Reading a minibinder interface on ribonuclease P protein component 2

This site poses a mixed chemical problem. Nonpolar side chains on the target's strands and helices lie beside charged groups and exposed backbone, so a binder must cover greasy surface without stranding polar atoms. The target is ribonuclease P protein component 2 from Halobacteria, possibly one domain of it, and the binder is an 89-residue helical miniprotein. All structures here are predicted, and every verdict on binding is computed from them rather than measured.

Target sequence: MKHLPKHLQPRYRYLAVEFTLAHERSVTREEFQKACWVSARQLLGDTGSANCGLQVVKFTFNNEHGKAIVRVRRNTESKARAAIACIAKISDTPAFIFIRGTSGTVRSCEEKYLHGPSL

Starting binder: NIIEEIIEQKKEQYEKYLEAQEERIEKAGDNAEKLEELAERIENTIDNQEYYLKNEGLEEFKEPLEKVIERLKEILEVAKEKYEEAKKQ

Structure prediction before any mutation:
């Protein structure tokens, strides 16, 4: 099989996501990843959530504030944004979540939307 | 209806979030450093959620989010007042 031209559009989009917790506790990347998957499954169903290919690729957490980059398949960006916006808690801890923006690369996402410690 | 169920879950979590902030401010007492930290976190949360409302918010979450933001602003004012009182000591 001949490989595809190198200038094909990116297969993924990257969402810059932040959250704040209601009270003192730590949150791991895996806990946040699970919260994303649970919300996607609830909103989009098993097939819809699988089609997003949602993966947390960068994560930092400090002082009850989390910053993440979430990779999703390009054609699922709108649905993935909705699923992330629906998150109300992370591992039984109430949280406010918001999406700062999207980009085509991890580096661009960090530079445009996530200020502070490197992920 | 799945959207209605999600909205009710969000409302419940917002109430728990608000109660947690009120409790934390009360427990801070006259500790100015803790009160300042709490006020900054609440202010950042408000700013971020207002940005989200303008740019990214789901229409179905708009009214619940607006209400919780107003409640956060009231809590923020309490935290700021207690902070100013604590600084005088």
């Amino acid at each position: 099989m001949k490989h595809l031209p190198k200038h094909l559009q990116p297969r993924y989009r990257y969402l810059a996501v932040e959250f704040t917790l209601a009270h003192e506790r730590s949150v791991t990347r895996e806990e946040f990843q699970k919260a994303c998957w649970v919300s996607a499954r609830q909103l989009l169903g098993d097939t819809g959530s699988a089609n997003c290919g949602l993966q947390v690729v960068k994560f930092t957490f400090n002082n009850e504030h989390g910053k993440a980059i979430v990779r999703v398949r390009r054609n699922t960006e709108s649905k993935a944004r909705a699923a992330i916006a629906c998150i109300a808690k992370i591992s039984d801890t109430p949280a406010f979540i918001f999406i700062r923006g999207t980009s085509g690369t991890v580096r661009s996402c960090e530079e445009k939307y996530l200020h502070g410690p490197s992920l | 209806n799945i959207i209605e169920e999600i909205i009710e879950q969000k409302k419940e979590q917002y109430e728990k979030y608000l109660e947690a902030q009120e409790e934390r401010i009360e427990k801070a007492g006259d500790n100015a450093e803790k009160l300042e930290e709490l006020a900054e976190r609440i202010e950042n949360t408000i700013d971020n959620q207002e940005y989200y409302l303008k740019n990214e918010g789901l229409e179905e979450f708009k009214e619940p989010l607006e209400k919780v933001i107003e409640r956060l602003k009231e809590i923020l004012e309490v935290a700021k007042e207690k902070y100013e009182e604590a600084k005088k000591q």

Each trial makes its swaps in the current lead, initially the starting binder, and is compared with it.

Problem: In trial 1, what follows from Tyr17Phe in the binder's first helix and Asn48Arg in its second?

Solution: The pair is predicted to bind better and becomes the current lead. Phe17 gives up tyrosine's hydrogen bond to target Thr20 but still lies against Leu21, Ala22, Pro94 and Phe96. Asn48 only touched target Phe98, whereas the longer, charged Arg48 adds a salt bridge to Glu18 and a hydrogen bond to His65. Either swap could account for the gain.

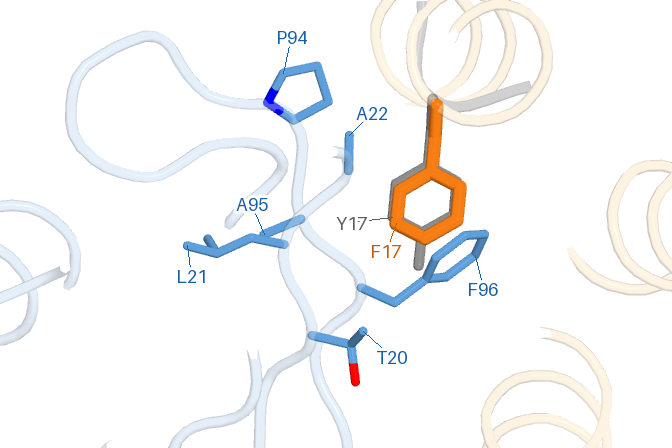
Tyr17Phe beside target Thr20, Pro94 and Phe96, with the old side chain gray, the new one orange and target residues blue. These views use one predicted model apiece and draw its polar contacts as dashes; a bond that most other predictions lack is treated as absent in the text.

Problem: Trial 2 brings Ile6Leu and Lys16Arg to the first helix. How does it fare?

Solution: Predicted binding improves, and both swaps are kept. Leu6 meets target Gln42, Leu43 and Cys86, as isoleucine did. Arg16 retains lysine's contact with target Pro94 and adds a hydrogen bond to the Asp92 backbone, a plausible benefit of its broad guanidinium group.

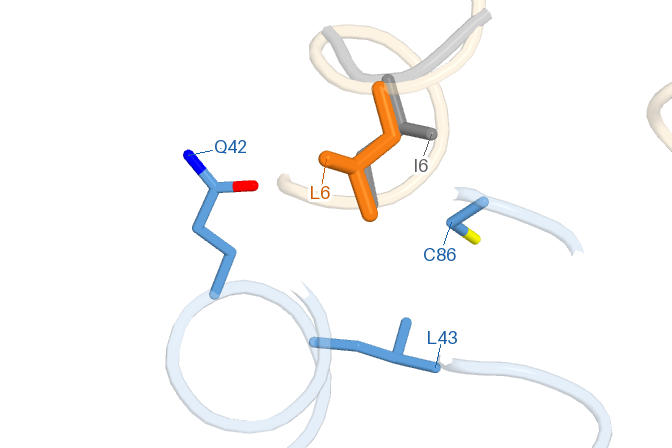
Ile6Leu with target Gln42, Leu43 and Cys86.

Problem: What happens in trial 3 with Phe17Ala and Arg41Ala?

Solution: This variant is predicted to bind far worse and is dropped. No reliable bound arrangement emerges. Alanine's methyl group can hardly replace the ring that covered target Leu21, Pro94 and Phe96, and it cannot form the salt bridge that Arg41, on the second helix, made with target Glu64. The two losses cannot be separated.

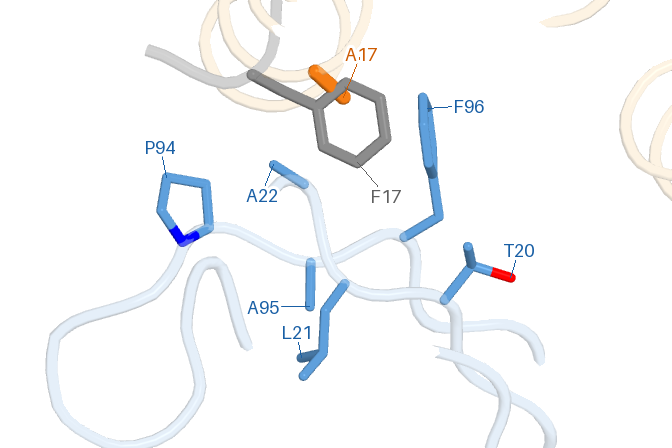
Phe17Ala near target Leu21, Pro94 and Phe96.

Problem: Trial 4 combines Ala20Leu in the first helix, Tyr51His in the second and Leu58Gln in a loop. What results?

Solution: The model expects worse binding, so the current lead stands. Leu20 adds target Pro94 to its Ala22 contact, and His51 trades contact with target Phe98 for a hydrogen bond to Arg100. Polar Gln58 only grazes target Ala82 and Ala85, where leucine sat snugly, and binder Arg16 loses its backbone hydrogen bond. The losses may outweigh the additions.

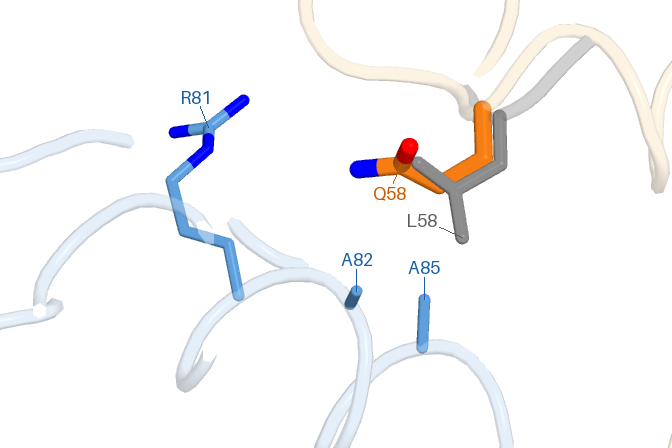
Leu58Gln beside target Arg81, Ala82 and Ala85.

Problem: How do the first-helix swaps Gln13Lys and Arg16Leu perform in trial 5?

Solution: Far worse binding is predicted, and neither is retained. Leu16 still touches target Pro94 but cannot hydrogen-bond to the Asp92 backbone. Lys13 keeps glutamine's contacts with target Ala88 and Lys89 and adds Pro94, though a positive charge beside Lys89 may be unwelcome. Binder Phe17 also slips off Pro94.

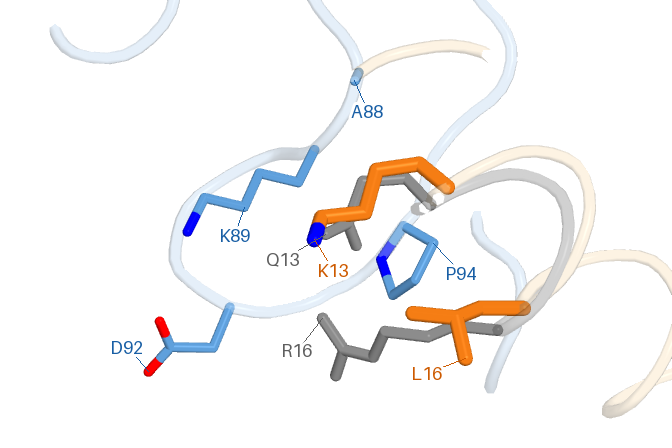
Gln13Lys and Arg16Leu with target Ala88, Lys89, Asp92 and Pro94.

Problem: Trial 6 makes Gln13Asn and Phe17Tyr. Where does that leave the design?

Solution: It is predicted to bind worse and is set aside. The shorter Asn13 still meets target Ala88 and Lys89, and Tyr17 regains its hydrogen bond to target Thr20. However, binder Arg16 now lies near the like charge of target Lys89, which may cost something. The restored bond does not guarantee a gain.

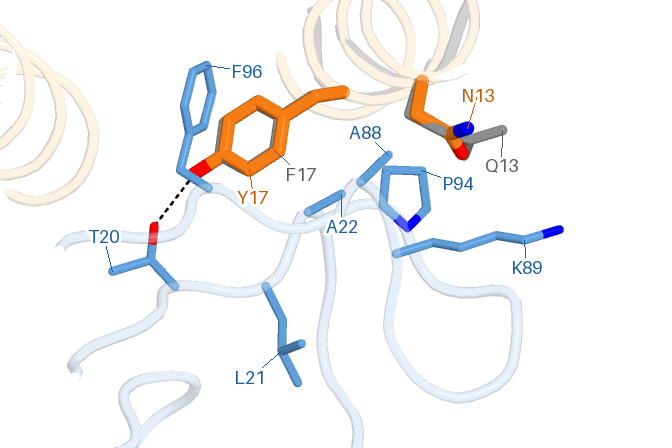
Phe17Tyr and Gln13Asn near target Thr20, Ala88, Lys89 and Phe96.

Problem: What do Ile3Val and Lys10Met, both in the first helix, do in trial 7?

Solution: Predicted binding is essentially unchanged, and the current lead stays. Position 3 only brushes target Leu43 with either residue. Met10 forfeits lysine's hydrogen bonds to the backbone of target Ala85 and Ile87 but rests against Cys86 and Ala88, so nonpolar contact may compensate.

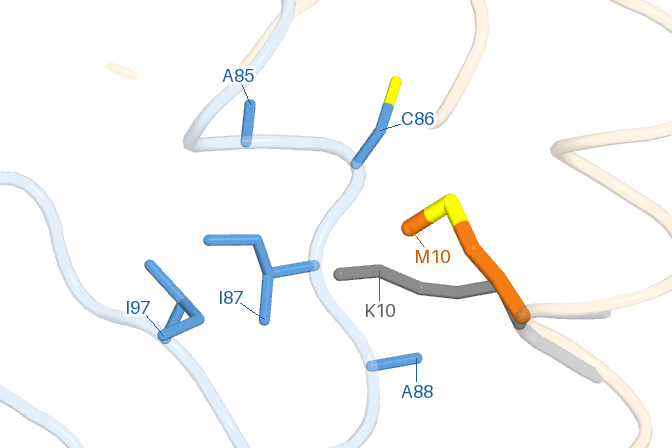
Lys10Met among target Ala85, Cys86, Ile87 and Ala88.

Problem: In trial 8, Arg16Ala and Ala20Ile join Asn44Tyr on the second helix. What is the effect?

Solution: The trio is predicted to bind far worse and is discarded. The binder shifts on the target. Ala16 loses the bond to the target's Asp92 backbone, and both it and Ile20 now meet target Phe96. Tyr44, replacing an unengaged asparagine, hydrogen-bonds to the backbone of target Tyr113 and touches Gly116 and Pro117. These contacts replace established ones and apparently fail to make up for them.

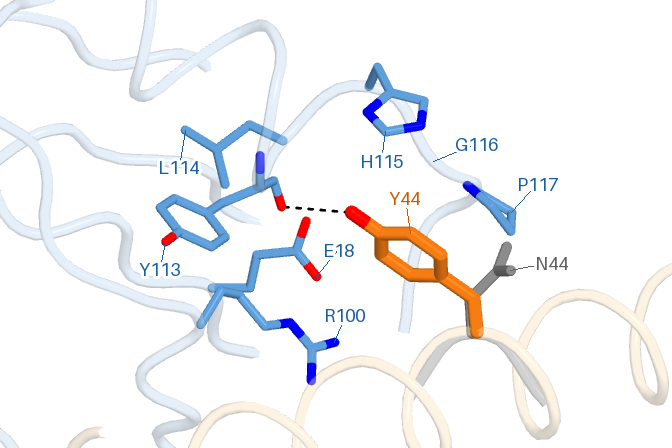
Asn44Tyr near target Tyr113, Gly116 and Pro117, with the old binder laid onto the new pose.

Problem: Trial 9 couples Leu6Phe with the second-helix swaps Thr45Val and Asp47Asn. How does it compare?

Solution: Better binding is predicted, making this the current lead. Phe6 offers a larger nonpolar face to the same target residues, Gln42, Leu43 and Cys86. Val45 replaces threonine's hydroxyl with a methyl group, keeping target Phe96 and adding Thr20. Position 47 stays clear of the target. Fuller nonpolar coverage is a reasonable explanation, though no swap is isolated.

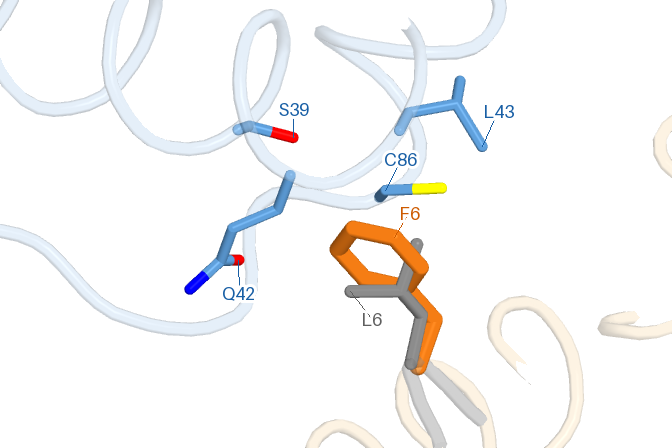
Leu6Phe against target Gln42, Leu43 and Cys86.

Problem: What comes of Gln9Glu, Tyr14His and Leu18Phe along the first helix in trial 10?

Solution: The design is expected to bind far worse and goes no further. Gln9 hardly reached target Ala88, while Glu9 forms a salt bridge with Lys89. His14 touches target Phe96 as tyrosine did, and position 18 has no lasting partner on the target. Binder Tyr52 loses target Phe98, but the contacts do not explain so large a drop.

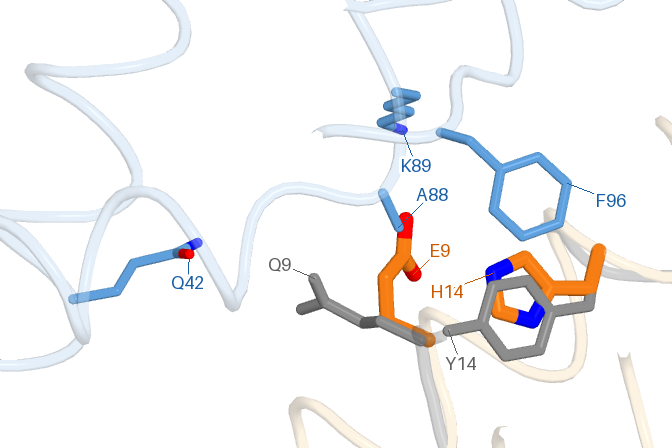
Gln9Glu and Tyr14His with target Ala88, Lys89 and Phe96.

Problem: Trial 11 introduces Phe17Leu and Arg24Tyr, both on the first helix. What is the verdict?

Solution: Binding is predicted to be far worse, so both are left behind. The model cannot place the binder with any certainty. Leucine lacks the flat ring that met target Pro94 and Phe96. Tyrosine lacks the charge of Arg24, which paired with target Glu64 and also hydrogen-bonded to the Ala22 backbone. As in trial 3, the ring and a Glu64 partner go together, so neither alone can be blamed.

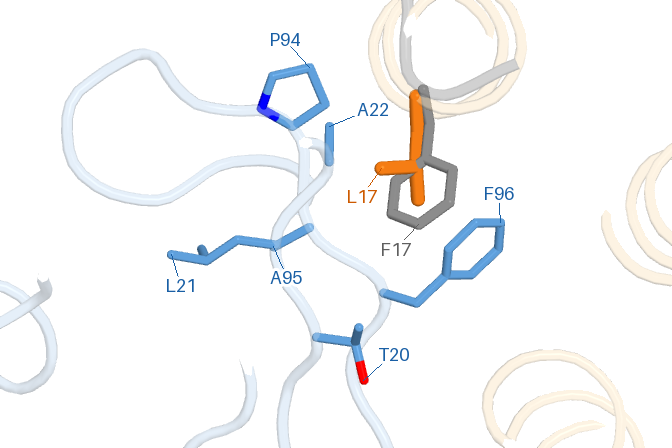
Phe17Leu near target Leu21, Pro94 and Phe96, with the variant laid onto the earlier design's pose.

Problem: How does trial 12 turn out, with Glu37Arg in the second helix and Leu58Pro in the loop?

Solution: The prediction is about level, and the current lead is kept. The charge reversal at position 37 falls where neither side chain engages the target. Pro58 holds target Ala85 but releases Ala82, suggesting that this loop tolerates a smaller nonpolar residue.

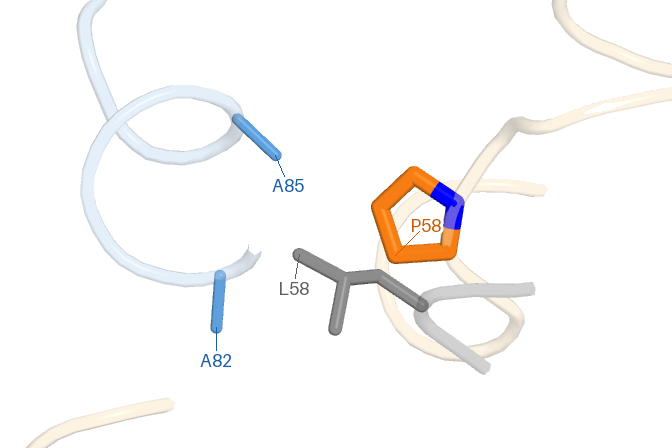
Leu58Pro beside target Ala82 and Ala85.

Problem: Trial 13 pairs Asn55Ser in the second helix with Leu72Gln in the third. What follows?

Solution: Predicted binding becomes far worse, and the swaps are rejected. Ser55 gives up only a glancing contact with target Arg81. Gln72 loses leucine's contact with target Phe96, and binder Val45 leaves that ring too. A polar amide probably disturbs the nonpolar cluster there, although the serine may contribute.

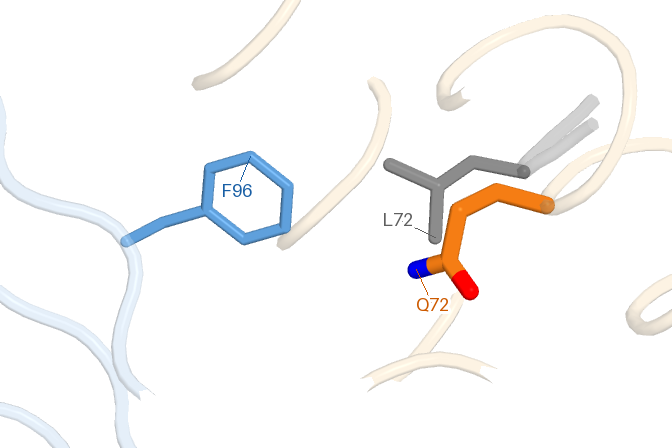
Leu72Gln with target Phe96.

Problem: What do Tyr14His and the second-helix swap Tyr52Ile yield in trial 14?

Solution: Little changes in predicted binding, so the current lead remains. His14 again preserves contact with target Phe96, while Ile52 keeps target Phe98 but loses Ile99. Neither tyrosine looks essential. This hints that trial 10's drop involved Gln9Glu, Leu18Phe or the combination, rather than histidine alone.

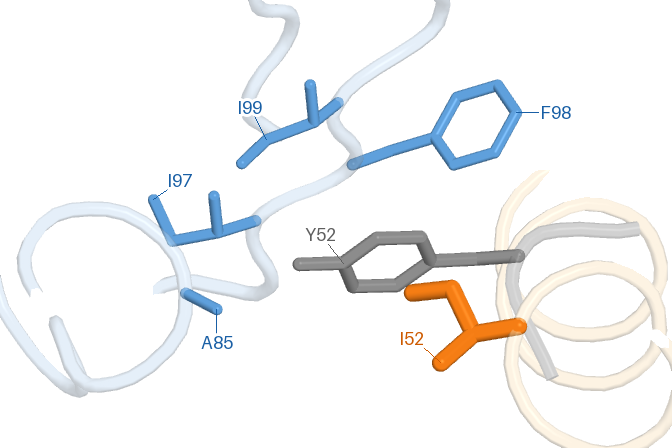
Tyr52Ile near target Phe98 and Ile99.

Problem: In trial 15, how do Phe6Tyr and the loop swap Glu56Gln fare?

Solution: Together they are predicted to bind worse and are not adopted. Tyr6 keeps target Leu43 and Cys86 while adding hydrogen bonds to Gln42 and the backbone of Ser39 and Leu43. Gln56 exchanges a salt bridge with target Arg81 for hydrogen bonds to that residue and the backbone of Ile99 and Arg100. The new bonds may not repay the lost charge pair or the cost of stripping water from a hydroxyl.

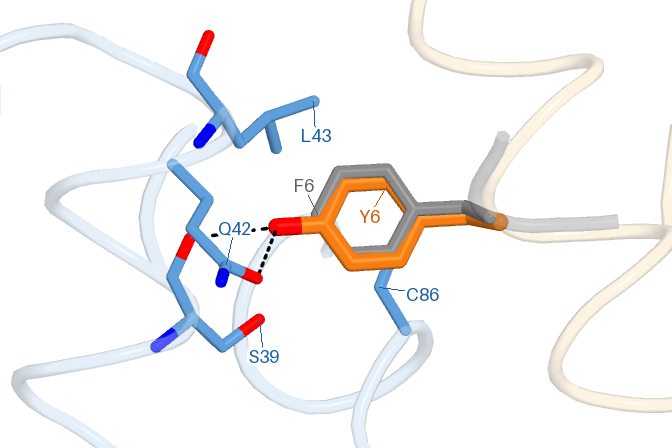
Phe6Tyr with target Ser39, Gln42, Leu43 and Cys86.

Problem: Trial 16 places Glu5Lys, Lys10Asn and Gln13Asn in the first helix. What happens?

Solution: The model expects far worse binding, and the current lead holds. Position 5 stays away from the target, and Asn13 keeps target Ala88 and Lys89. Asn10 bonds to the target's Cys86 backbone instead of Ala85 and Ile87, and binder Tyr51 and Leu58 lose contacts. Since methionine was tolerated at position 10, length may matter there more than charge. Asparagine's modest helix propensity could also contribute.

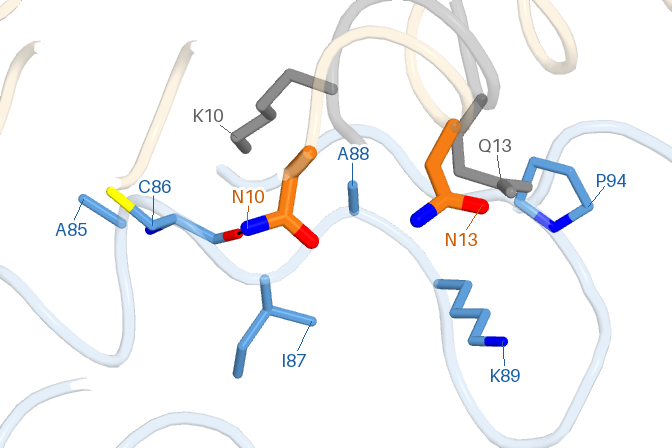
Lys10Asn and Gln13Asn near target Ala85, Cys86, Ile87, Ala88 and Lys89.

The best design overall comes from trial 9. It carries Ile6Phe, Lys16Arg, Tyr17Phe, Thr45Val, Asp47Asn and Asn48Arg, and is predicted to bind far better than the starting binder, with a confidently modelled interface.

Final binder: NIIEEFIEQKKEQYERFLEAQEERIEKAGDNAEKLEELAERIENVINRQEYYLKNEGLEEFKEPLEKVIERLKEILEVAKEKYEEAKKQ

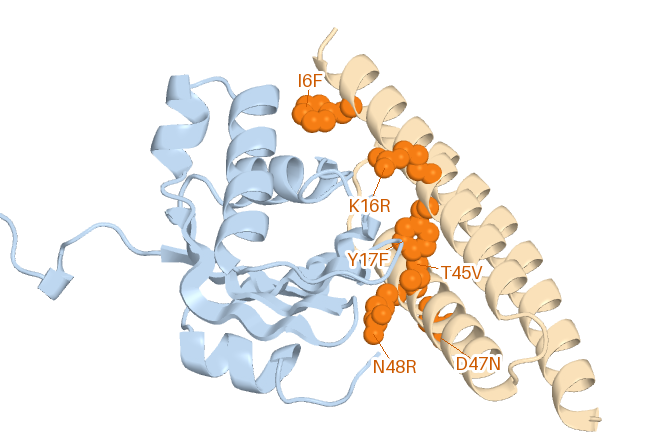
The whole final complex, with the target pale blue, the binder pale orange and side chains that differ from the start as orange spheres.

For this target, the predictions favor nonpolar cover over Phe96, supplied by an aromatic ring at binder position 17 and aliphatic side chains at 45, 68 and 72. They also favor phenylalanine at binder position 6, against target Leu43 and Cys86, and a long side chain at 10.

Around this center, the favored binder places Arg16 at the target's Asp92 backbone, Arg24 and Arg41 at target Glu64, Arg48 at target Glu18 and His65, and Glu56 at target Arg81. Binder positions 3, 14, 37 and 52 appear more forgiving.

The predictions argue against removing the ring at binder position 17 along with a Glu64 partner, replacing Arg16 with a nonpolar residue, shortening 13, or putting glutamine at 58 or 72. Because swaps came in groups, these preferences are inferences. An added hydrogen bond or salt bridge does not by itself ensure better predicted binding.